The starting design was a helical minibinder of 86 residues, modelled against a bacterial pyridoxamine 5'-phosphate oxidase N-terminal domain-containing protein.

Target: MPLSPDVRALLEEPNFAHLATLMPDGSPHSAPVWVGVEGDRILIATGDGSLKGKNTKRDPRVSLSVVAMDNPYREAQLRGRVVERRPDPKLEVIDRISRKYTGKEFSMRGNPEQRVVLVIEVERARYTVLPFRHALPKHG

Starting design: MTDRQAYFLLMGMANFLEDLLEEAPDPEEKKAYANDSLKIQKKTVDEVGNSEITRISGHAIRSVLEDHGVEPSPEAQRYLDEALNA

The predicted pose of the binder on its target:
Amino acid sequence: MPLSPDVRALLEEPNFAHLATLMPDGSPHSAPVWVGVEGDRILIATGDGSLKGKNTKRDPRVSLSVVAMDNPYREAQLRGRVVERRPDPKLEVIDRISRKYTGKEFSMRGNPEQRVVLVIEVERARYTVLPFRHALPKHG
Amino acid sequence: MTDRQAYFLLMGMANFLEDLLEEAPDPEEKKAYANDSLKIQKKTVDEVGNSEITRISGHAIRSVLEDHGVEPSPEAQRYLDEALNA
Repeated sequence: MPLSPDVRALLEEPNFAHLATLMPDGSPHSAPVWVGVEGDRILIATGDGSLKGKNTKRDPRVSLSVVAMDNPYREAQLRGRVVERRPDPKLEVIDRISRKYTGKEFSMRGNPEQRVVLVIEVERARYTVLPFRHALPKHG
Repeated sequence: MTDRQAYFLLMGMANFLEDLLEEAPDPEEKKAYANDSLKIQKKTVDEVGNSEITRISGHAIRSVLEDHGVEPSPEAQRYLDEALNA
């Protein structure tokens, strides 16, 4: 589905996304990940044999929760599926994503032949800005 | 590098270290990834000089290593111990 401007902004900004996948026994697993955007699809770079790689190969259904790094009440909830597992043996996609988050190429260069990009089609999206202020700790 | 960039680098690295350890079948390869991660962590935290980022990244890496039963080299273990006590 097309990404709304508000959802696109959260995904393009350097925010962690929390990816949920399904374990072999059907239980949920979630973890923070970096994300990229390509057209109206979400990119997650990982290893083909990683837990999220194996889970999505077995069952492509995923969800993402994204909270803005500078406002925890600005959020998106996304549901979708992995529609493509794109090889990234030259680490080009993960390097582009890394530059968004760190300003540098991705530092961990191991297992390049096992690197894949999970391409996620969004099927449902909800964007919310709650009218609260958060008392943030002093940044360091 | 800014504190925010260092935070993303270190936390993103810890997540990707987990991916590498899940894929690697050889204990020596796992140890090498752990050692490299701790060298990168040490270099990054020395550059930014932020004790909270140092401690947070140390805890993240320790958690990944414990979950996969990986012991780093003595040198890398010293970096980890320093981070945990920052």

The binder lay with its first helix across the target. Near one end, its Tyr7 and Phe8 rested against the target's Phe16 and Met69; farther along, its Asp19, Glu22 and Glu23 met the target's Thr46 to Lys52 stretch. All structures and binding effects here, however plausible, were computed and not measured.

Each candidate carried substitutions in the binder and was compared with the reference, the best design up to that point.

## Candidate 1

Lysine was put in place of Phe8, which lay against the target's Pro14, Phe16, Met69 and Tyr101. Under this substitution, predicted binding was worse. No reliable pose emerged, probably because a charged chain suited this hydrophobic patch poorly.

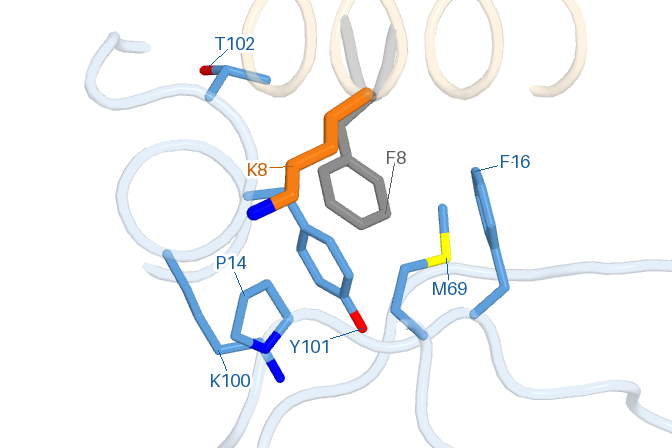
Lysine (orange) in place of Phe8 (gray), overlaid on the reference pose, with target residues (blue) including Pro14, Phe16, Met69 and Tyr101. In every panel, a dashed line is a polar contact in that particular model; some don't hold up in repeat predictions, and the text doesn't count them.

## Candidate 2

This candidate had leucine in place of Met1, serine of Asp3, glycine of Phe8 and leucine of Glu23. Asp3 had no steady partner, but Met1 touched the target's Lys104, Phe8 its hydrophobic patch, and Glu23 its Gly47, Gly49 and Gln114. With these, engagement was expected to be impaired. The pose was uncertain, and no single substitution could be blamed.

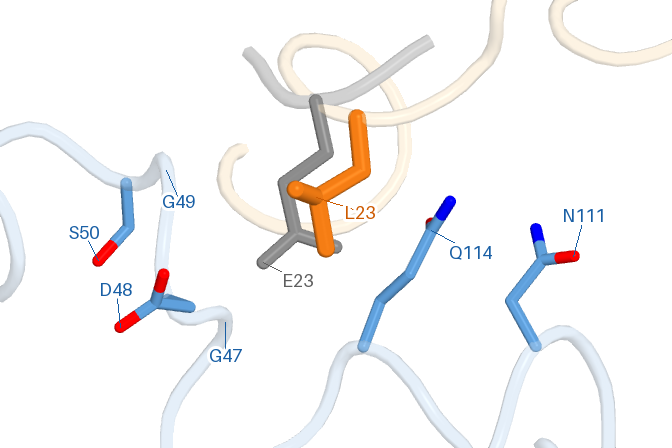
Leucine in place of Glu23, near the target's Gly47 to Ser50 and Gln114.

## Candidate 3

The change was arginine in place of Glu23, beside the target's Gly47, Gly49 and Gln114. The modelled hold was looser, with no dependable pose. This glycine-rich loop may have favored an acid able to accept backbone hydrogen bonds.

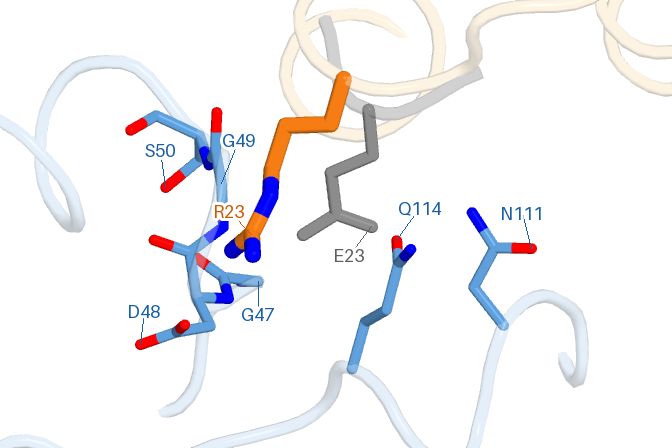
Arginine in place of Glu23, overlaid on the reference pose near the target's Gly47 to Ser50.

## Candidate 4

Glutamate was tried in place of Met1, valine of Phe8, tryptophan of Gly12 and glutamine of Asn50. Met1 and Phe8 had the partners already described, Gly12 grazed the target's Phe16 and Trp34, and Asn50 had no steady contact. Binding dropped, per the model, and the placement became unclear. Lost aromatic packing or crowding at position 12 could have contributed.

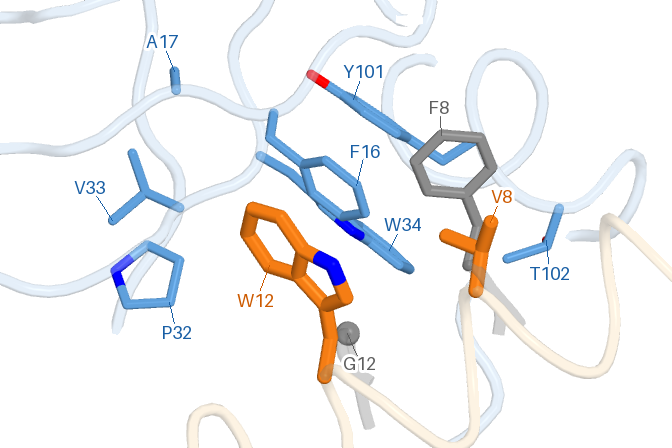
Valine in place of Phe8 and tryptophan in place of Gly12, near the target's Phe16, Trp34 and Tyr101.

## Candidate 5

Glutamate was put in place of Asp36, a second-helix residue with no steady target contact. Afterward, the binder was predicted to bind more tightly. Glu36 reached the target's Met108, presumably through its extra methylene, although the binder's Phe16 lost touch with the target's Ile94. This became the reference.

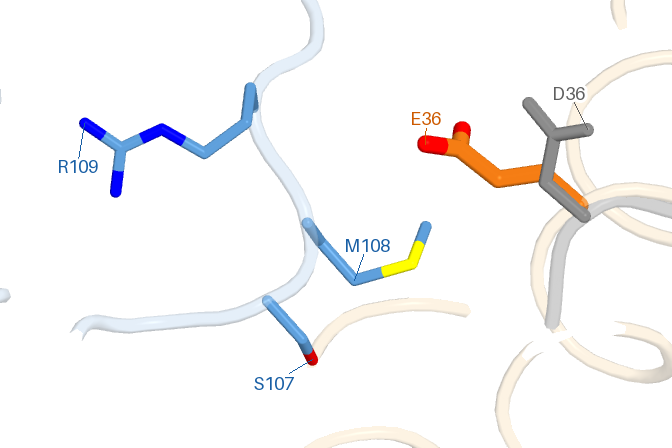
Glutamate in place of Asp36, beside the target's Ser107, Met108 and Arg109.

## Candidate 6

Glutamine was put in place of Glu47, which in the new reference formed a salt bridge with the target's Lys104. Under it, computed binding was about the same. The bridge disappeared, suggesting it had contributed little, and the reference stood.

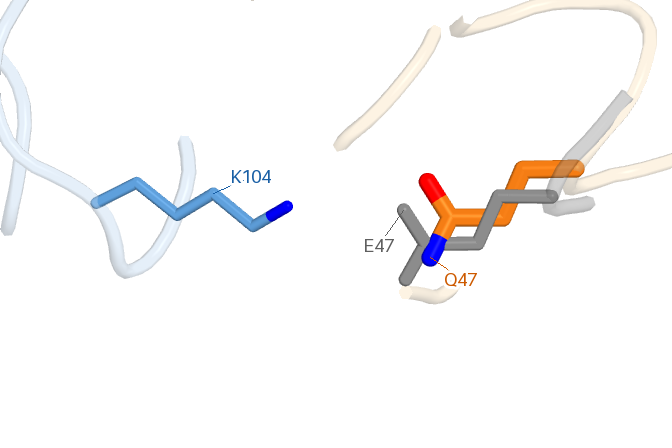
Glutamine in place of Glu47, with the target's Lys104.

## Candidate 7

The binder took glutamate in place of Leu9, which rested on the target's Thr102. Its predicted engagement was greatly enhanced. Glu9 kept that contact and added a salt bridge to the target's Lys104 and a hydrogen bond to its Ser107; the binder's Glu52 also met the target's His139. The acid apparently satisfied polar neighbors that leucine could not, and it was carried forward.

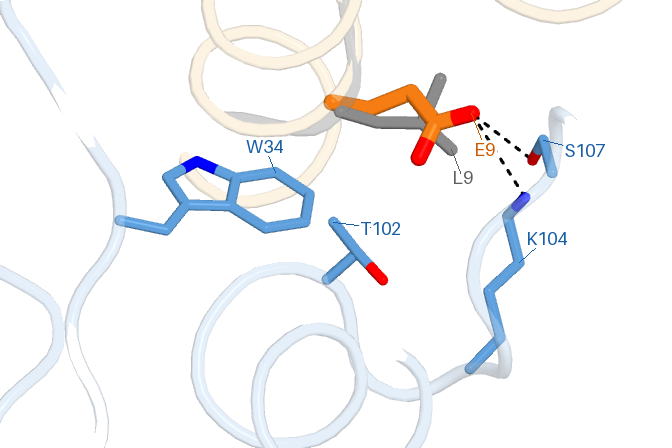
Glutamate in place of Leu9, among the target's Thr102, Lys104 and Ser107.

## Candidate 8

The change was isoleucine in place of Met13, which lay against the target's Met108. The modelled hold was tighter, making this the reference. Ile13 kept the same partner, while the binder's Glu23, Ser37 and Glu52 lost contacts with the target's Arg115, Met108 and His139, respectively. The contacts did not explain the gain.

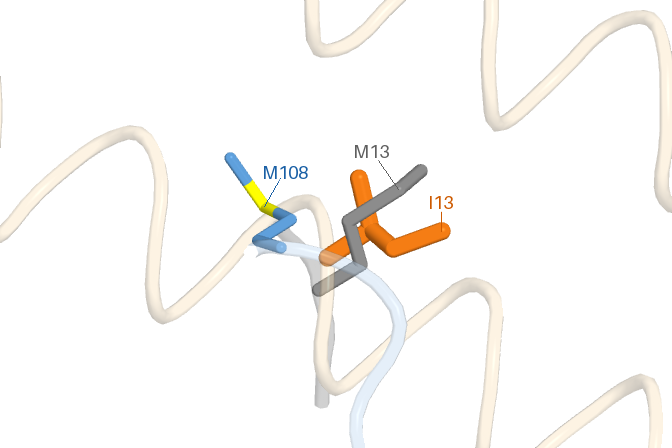
Isoleucine in place of Met13, beside the target's Met108.

## Candidate 9

Threonine was tried in place of Ile13, tyrosine of Glu23, glutamine of Tyr33 and phenylalanine of Ile40. Both isoleucines touched the target's Met108, Glu23 hydrogen-bonded to its backbone from Asp48 to Ser50, and Tyr33 brushed its Asn111. Predicted binding fell sharply, and the pose was unresolved. Packing and hydrogen bonding may both have suffered.

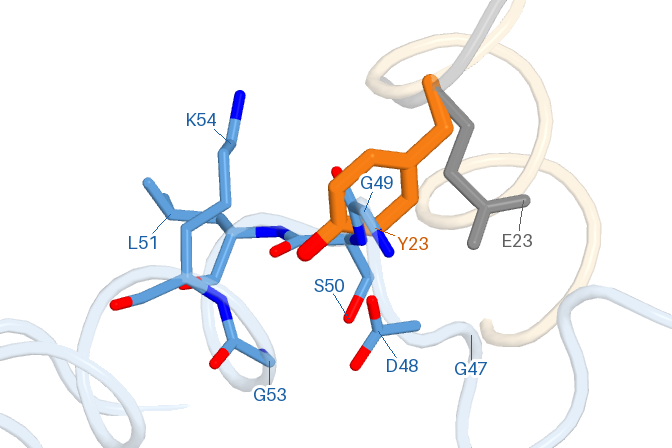
Tyrosine in place of Glu23, overlaid on the reference pose near the target's Gly47 to Leu51.

## Candidate 10

Alanine was put in place of Glu18, which had no steady partner on the target. The binder was then expected to bind more loosely. Ala18 made no steady contact either, but the binder's Tyr7 left the target's Phe16, and a hydrogen bond to the target's Asn111 passed from Glu23 to Tyr33. The effect was presumably indirect.

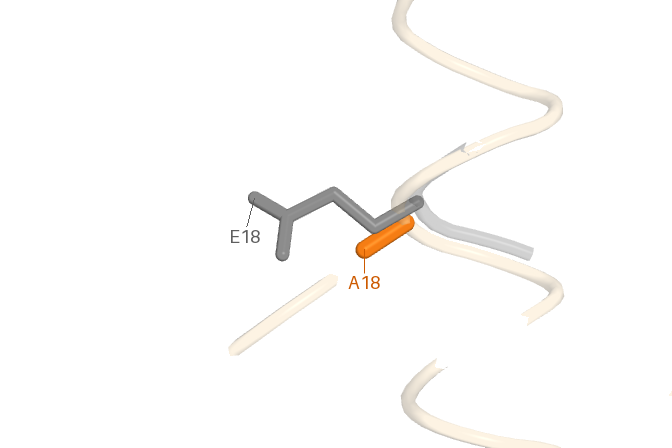
Alanine in place of Glu18, with no target residue close enough to draw.

## Candidate 11

This candidate had lysine in place of Arg4, tryptophan of both Phe8 and Met11, and phenylalanine of Ile13. Arg4 paired with the target's Asp70, Phe8 and Met11 shared its Phe16, and Ile13 met its Met108. Under these substitutions, predicted binding was far worse. No credible pose remained; three enlarged side chains may together have overfilled the interface.

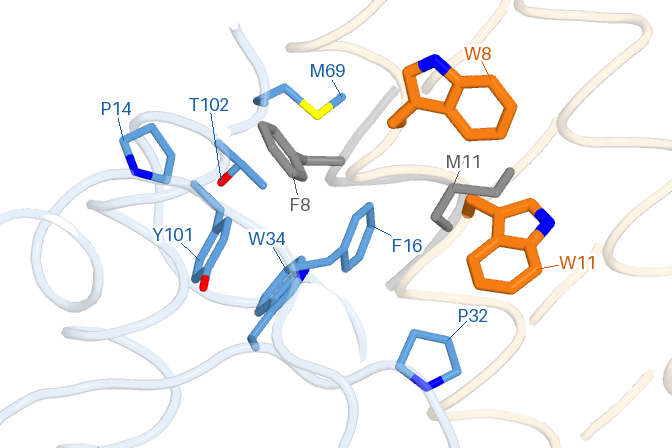
Tryptophan in place of Phe8 and Met11, overlaid on the reference pose near the target's Pro14, Phe16 and Tyr101.

## Candidate 12

The binder took isoleucine in place of Thr44, a second-helix residue without steady target contact. Its engagement was predicted to be severely impaired. The model could not place it reliably, a result the contacts did not explain.

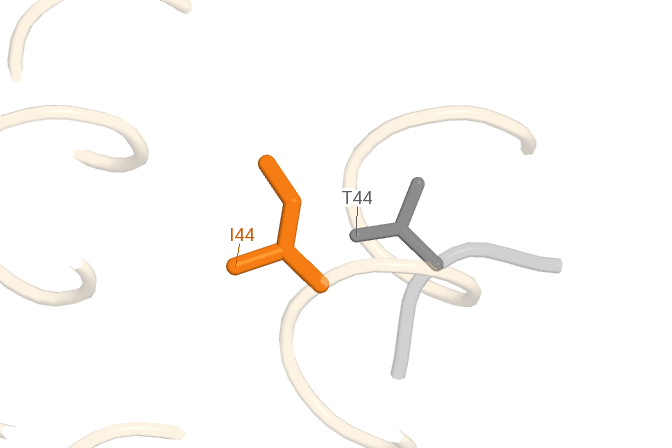
Isoleucine in place of Thr44, with no target residue near enough to show.

## Candidate 13

The changes were methionine in place of Phe16, glycine of Ser57, glutamate of Arg62 and phenylalanine of His68. The binder's Phe16 touched the target's Phe106, Met108 and Arg115; the others, in the third helix, had no steady partners. The computed hold was tighter, and all four were kept.

Met16 retained those contacts and added the target's Thr46. The binder's Ile13 gained the target's Phe106 and Leu20 its Met108, while the hydrogen bond to its Asn111 passed from Glu23 to Tyr33. Flexible methionine may have fitted better, but it was never tested alone.

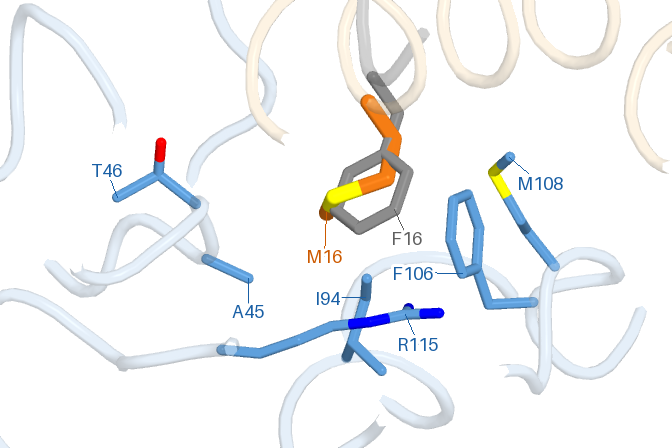
Methionine in place of Phe16, among the target's Thr46, Phe106, Met108 and Arg115.

## Candidate 14

Phenylalanine was tried in place of Gly12, which lightly touched the target's Trp34 and Phe106. Modelled binding dropped steeply, leaving no trustworthy pose. There was probably no room for a ring, consistent with the earlier candidate carrying tryptophan here.

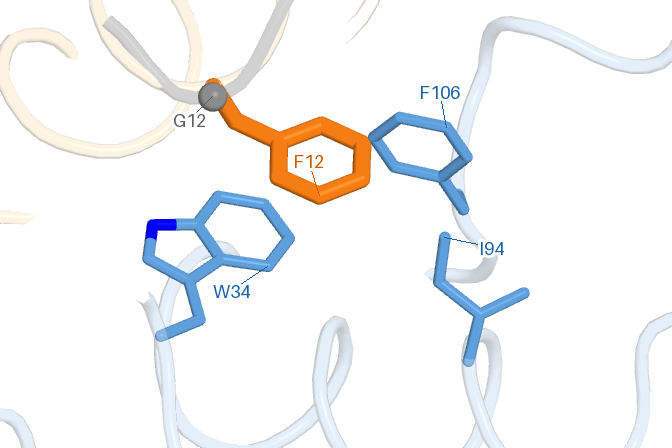
Phenylalanine in place of Gly12, overlaid on the reference pose near the target's Trp34, Ile94 and Phe106.

## Candidate 15

Serine was put in place of Ile40, which leaned on the target's Ser107 and Met108. Afterward, the binder was predicted to bind far more loosely, and its position was uncertain. Small, polar serine likely removed packing against that loop.

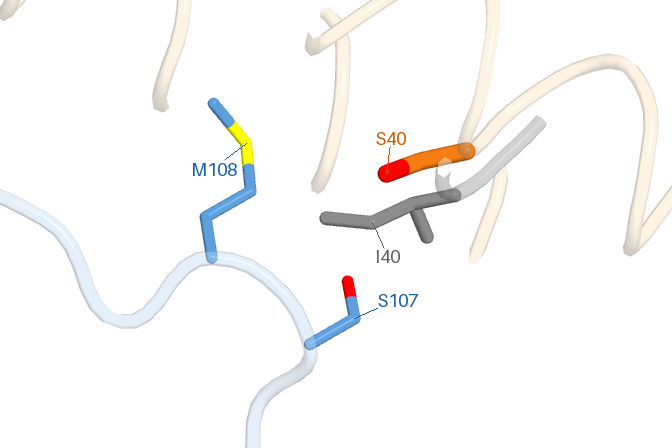
Serine in place of Ile40, beside the target's Ser107 and Met108.

## Candidate 16

This candidate had leucine in place of Gln5, glutamate of Met16, lysine of Glu22 and leucine of Tyr33. Gln5 touched the target's Thr102 and Met16 its Phe106 and Met108; Glu22 hydrogen-bonded to its Leu51 backbone, and Tyr33 to its Asn111 and Gln114. Under these substitutions, computed binding was much worse, with no settled pose. Buried charge and lost hydrogen bonds were possible causes that could not be separated.

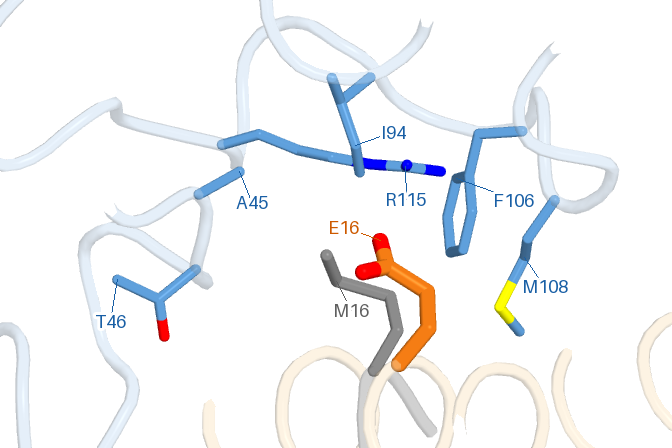
Glutamate in place of Met16, overlaid on the reference pose near the target's Thr46, Phe106, Met108 and Arg115.

## Candidate 17

The binder took valine in place of Arg4, the salt-bridge partner of the target's Asp70. Engagement was expected to be greatly impaired, and no convincing pose was found. Valine lacked both reach and charge, suggesting that this bridge helped anchor the helix.

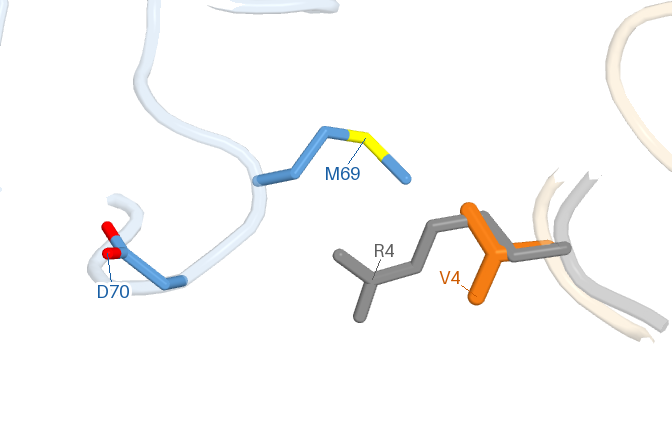
Valine in place of Arg4, near the target's Met69 and Asp70.

## Candidate 18

The change was aspartate in place of Glu36, which now touched the target's Met108 and hydrogen-bonded to the backbone of its Arg109 and Gly110. The predicted hold was looser. Asp36 had no steady contact, and the binder's Ile13, Asn15 and Leu20 also lost partners. With charge unchanged, this reversal again pointed to side-chain length.

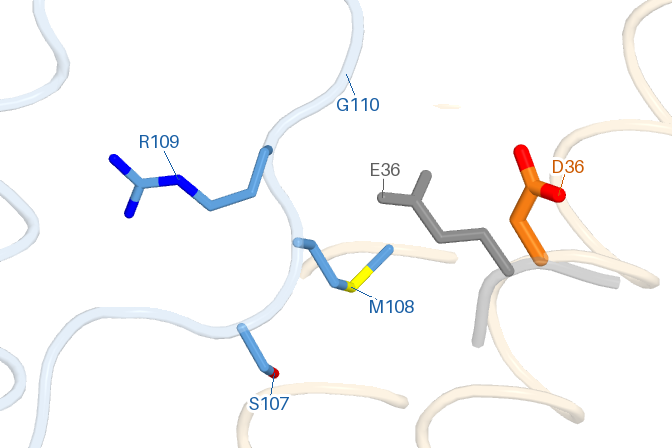
Aspartate in place of Glu36, beside the target's Ser107 to Gly110.

## Candidate 19

Phenylalanine was tried in place of Leu17, which only grazed the target's Met108. Binding fell markedly, per the model. Phe17 made no closer contact, while the binder's Ile13, Asn15 and Leu20 lost the target's Phe106, Pro32 backbone and Met108, respectively. The larger ring may have shifted the helix.

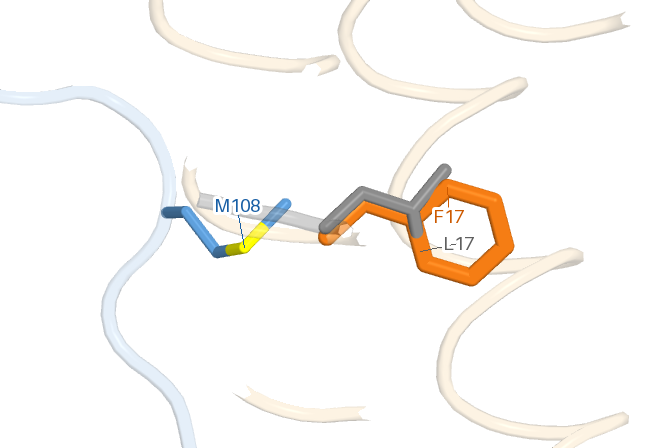
Phenylalanine in place of Leu17, near the target's Met108.

## The resulting design

Candidate 13 was the best overall, with a confidently modelled interface and predicted binding far better than the start. It carried Glu9, Ile13, Met16, Glu36, Gly57, Glu62 and Phe68.

Final design: MTDRQAYFELMGIANMLEDLLEEAPDPEEKKAYANESLKIQKKTVDEVGNSEITRIGGHAIESVLEDFGVEPSPEAQRYLDEALNA

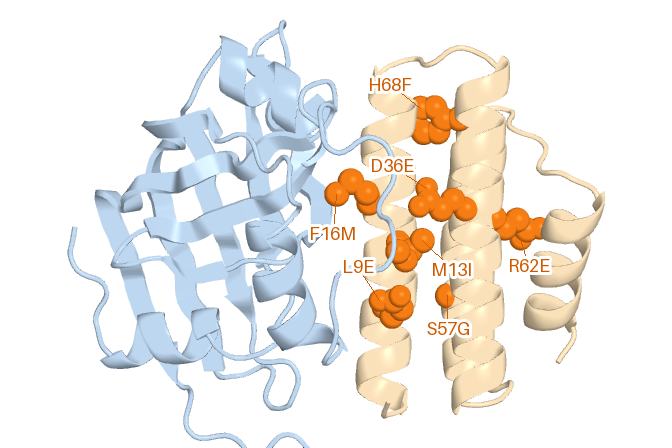
The final complex, with the target pale blue, the binder pale orange and side chains differing from the start as orange spheres.

The predictions favored a first helix with Phe8 on the target's Pro14, Phe16, Met69 and Tyr101, glycine at position 12, and nonpolar side chains at 13 and 16 near the target's Phe106 and Met108. From the second helix, they favored Ile40 and the reach of Glu36 against the loop bearing the target's Met108.

They also favored well-placed charges: Arg4 for the target's Asp70, Glu9 for its Lys104 and Ser107, and Glu23 for its glycine-rich loop. The binder's Asp19, Glu22 and Tyr33 supplied further hydrogen bonds but were never varied alone, whereas the salt bridge from its Glu47 appeared dispensable.

The predictions argued against rings at binder positions 12 and 17, positive charge at 8 and 23, and shortened side chains at 4, 36 and 40. The results at Glu18 and Thr44 also cautioned against assuming that residues without target contacts were free to change.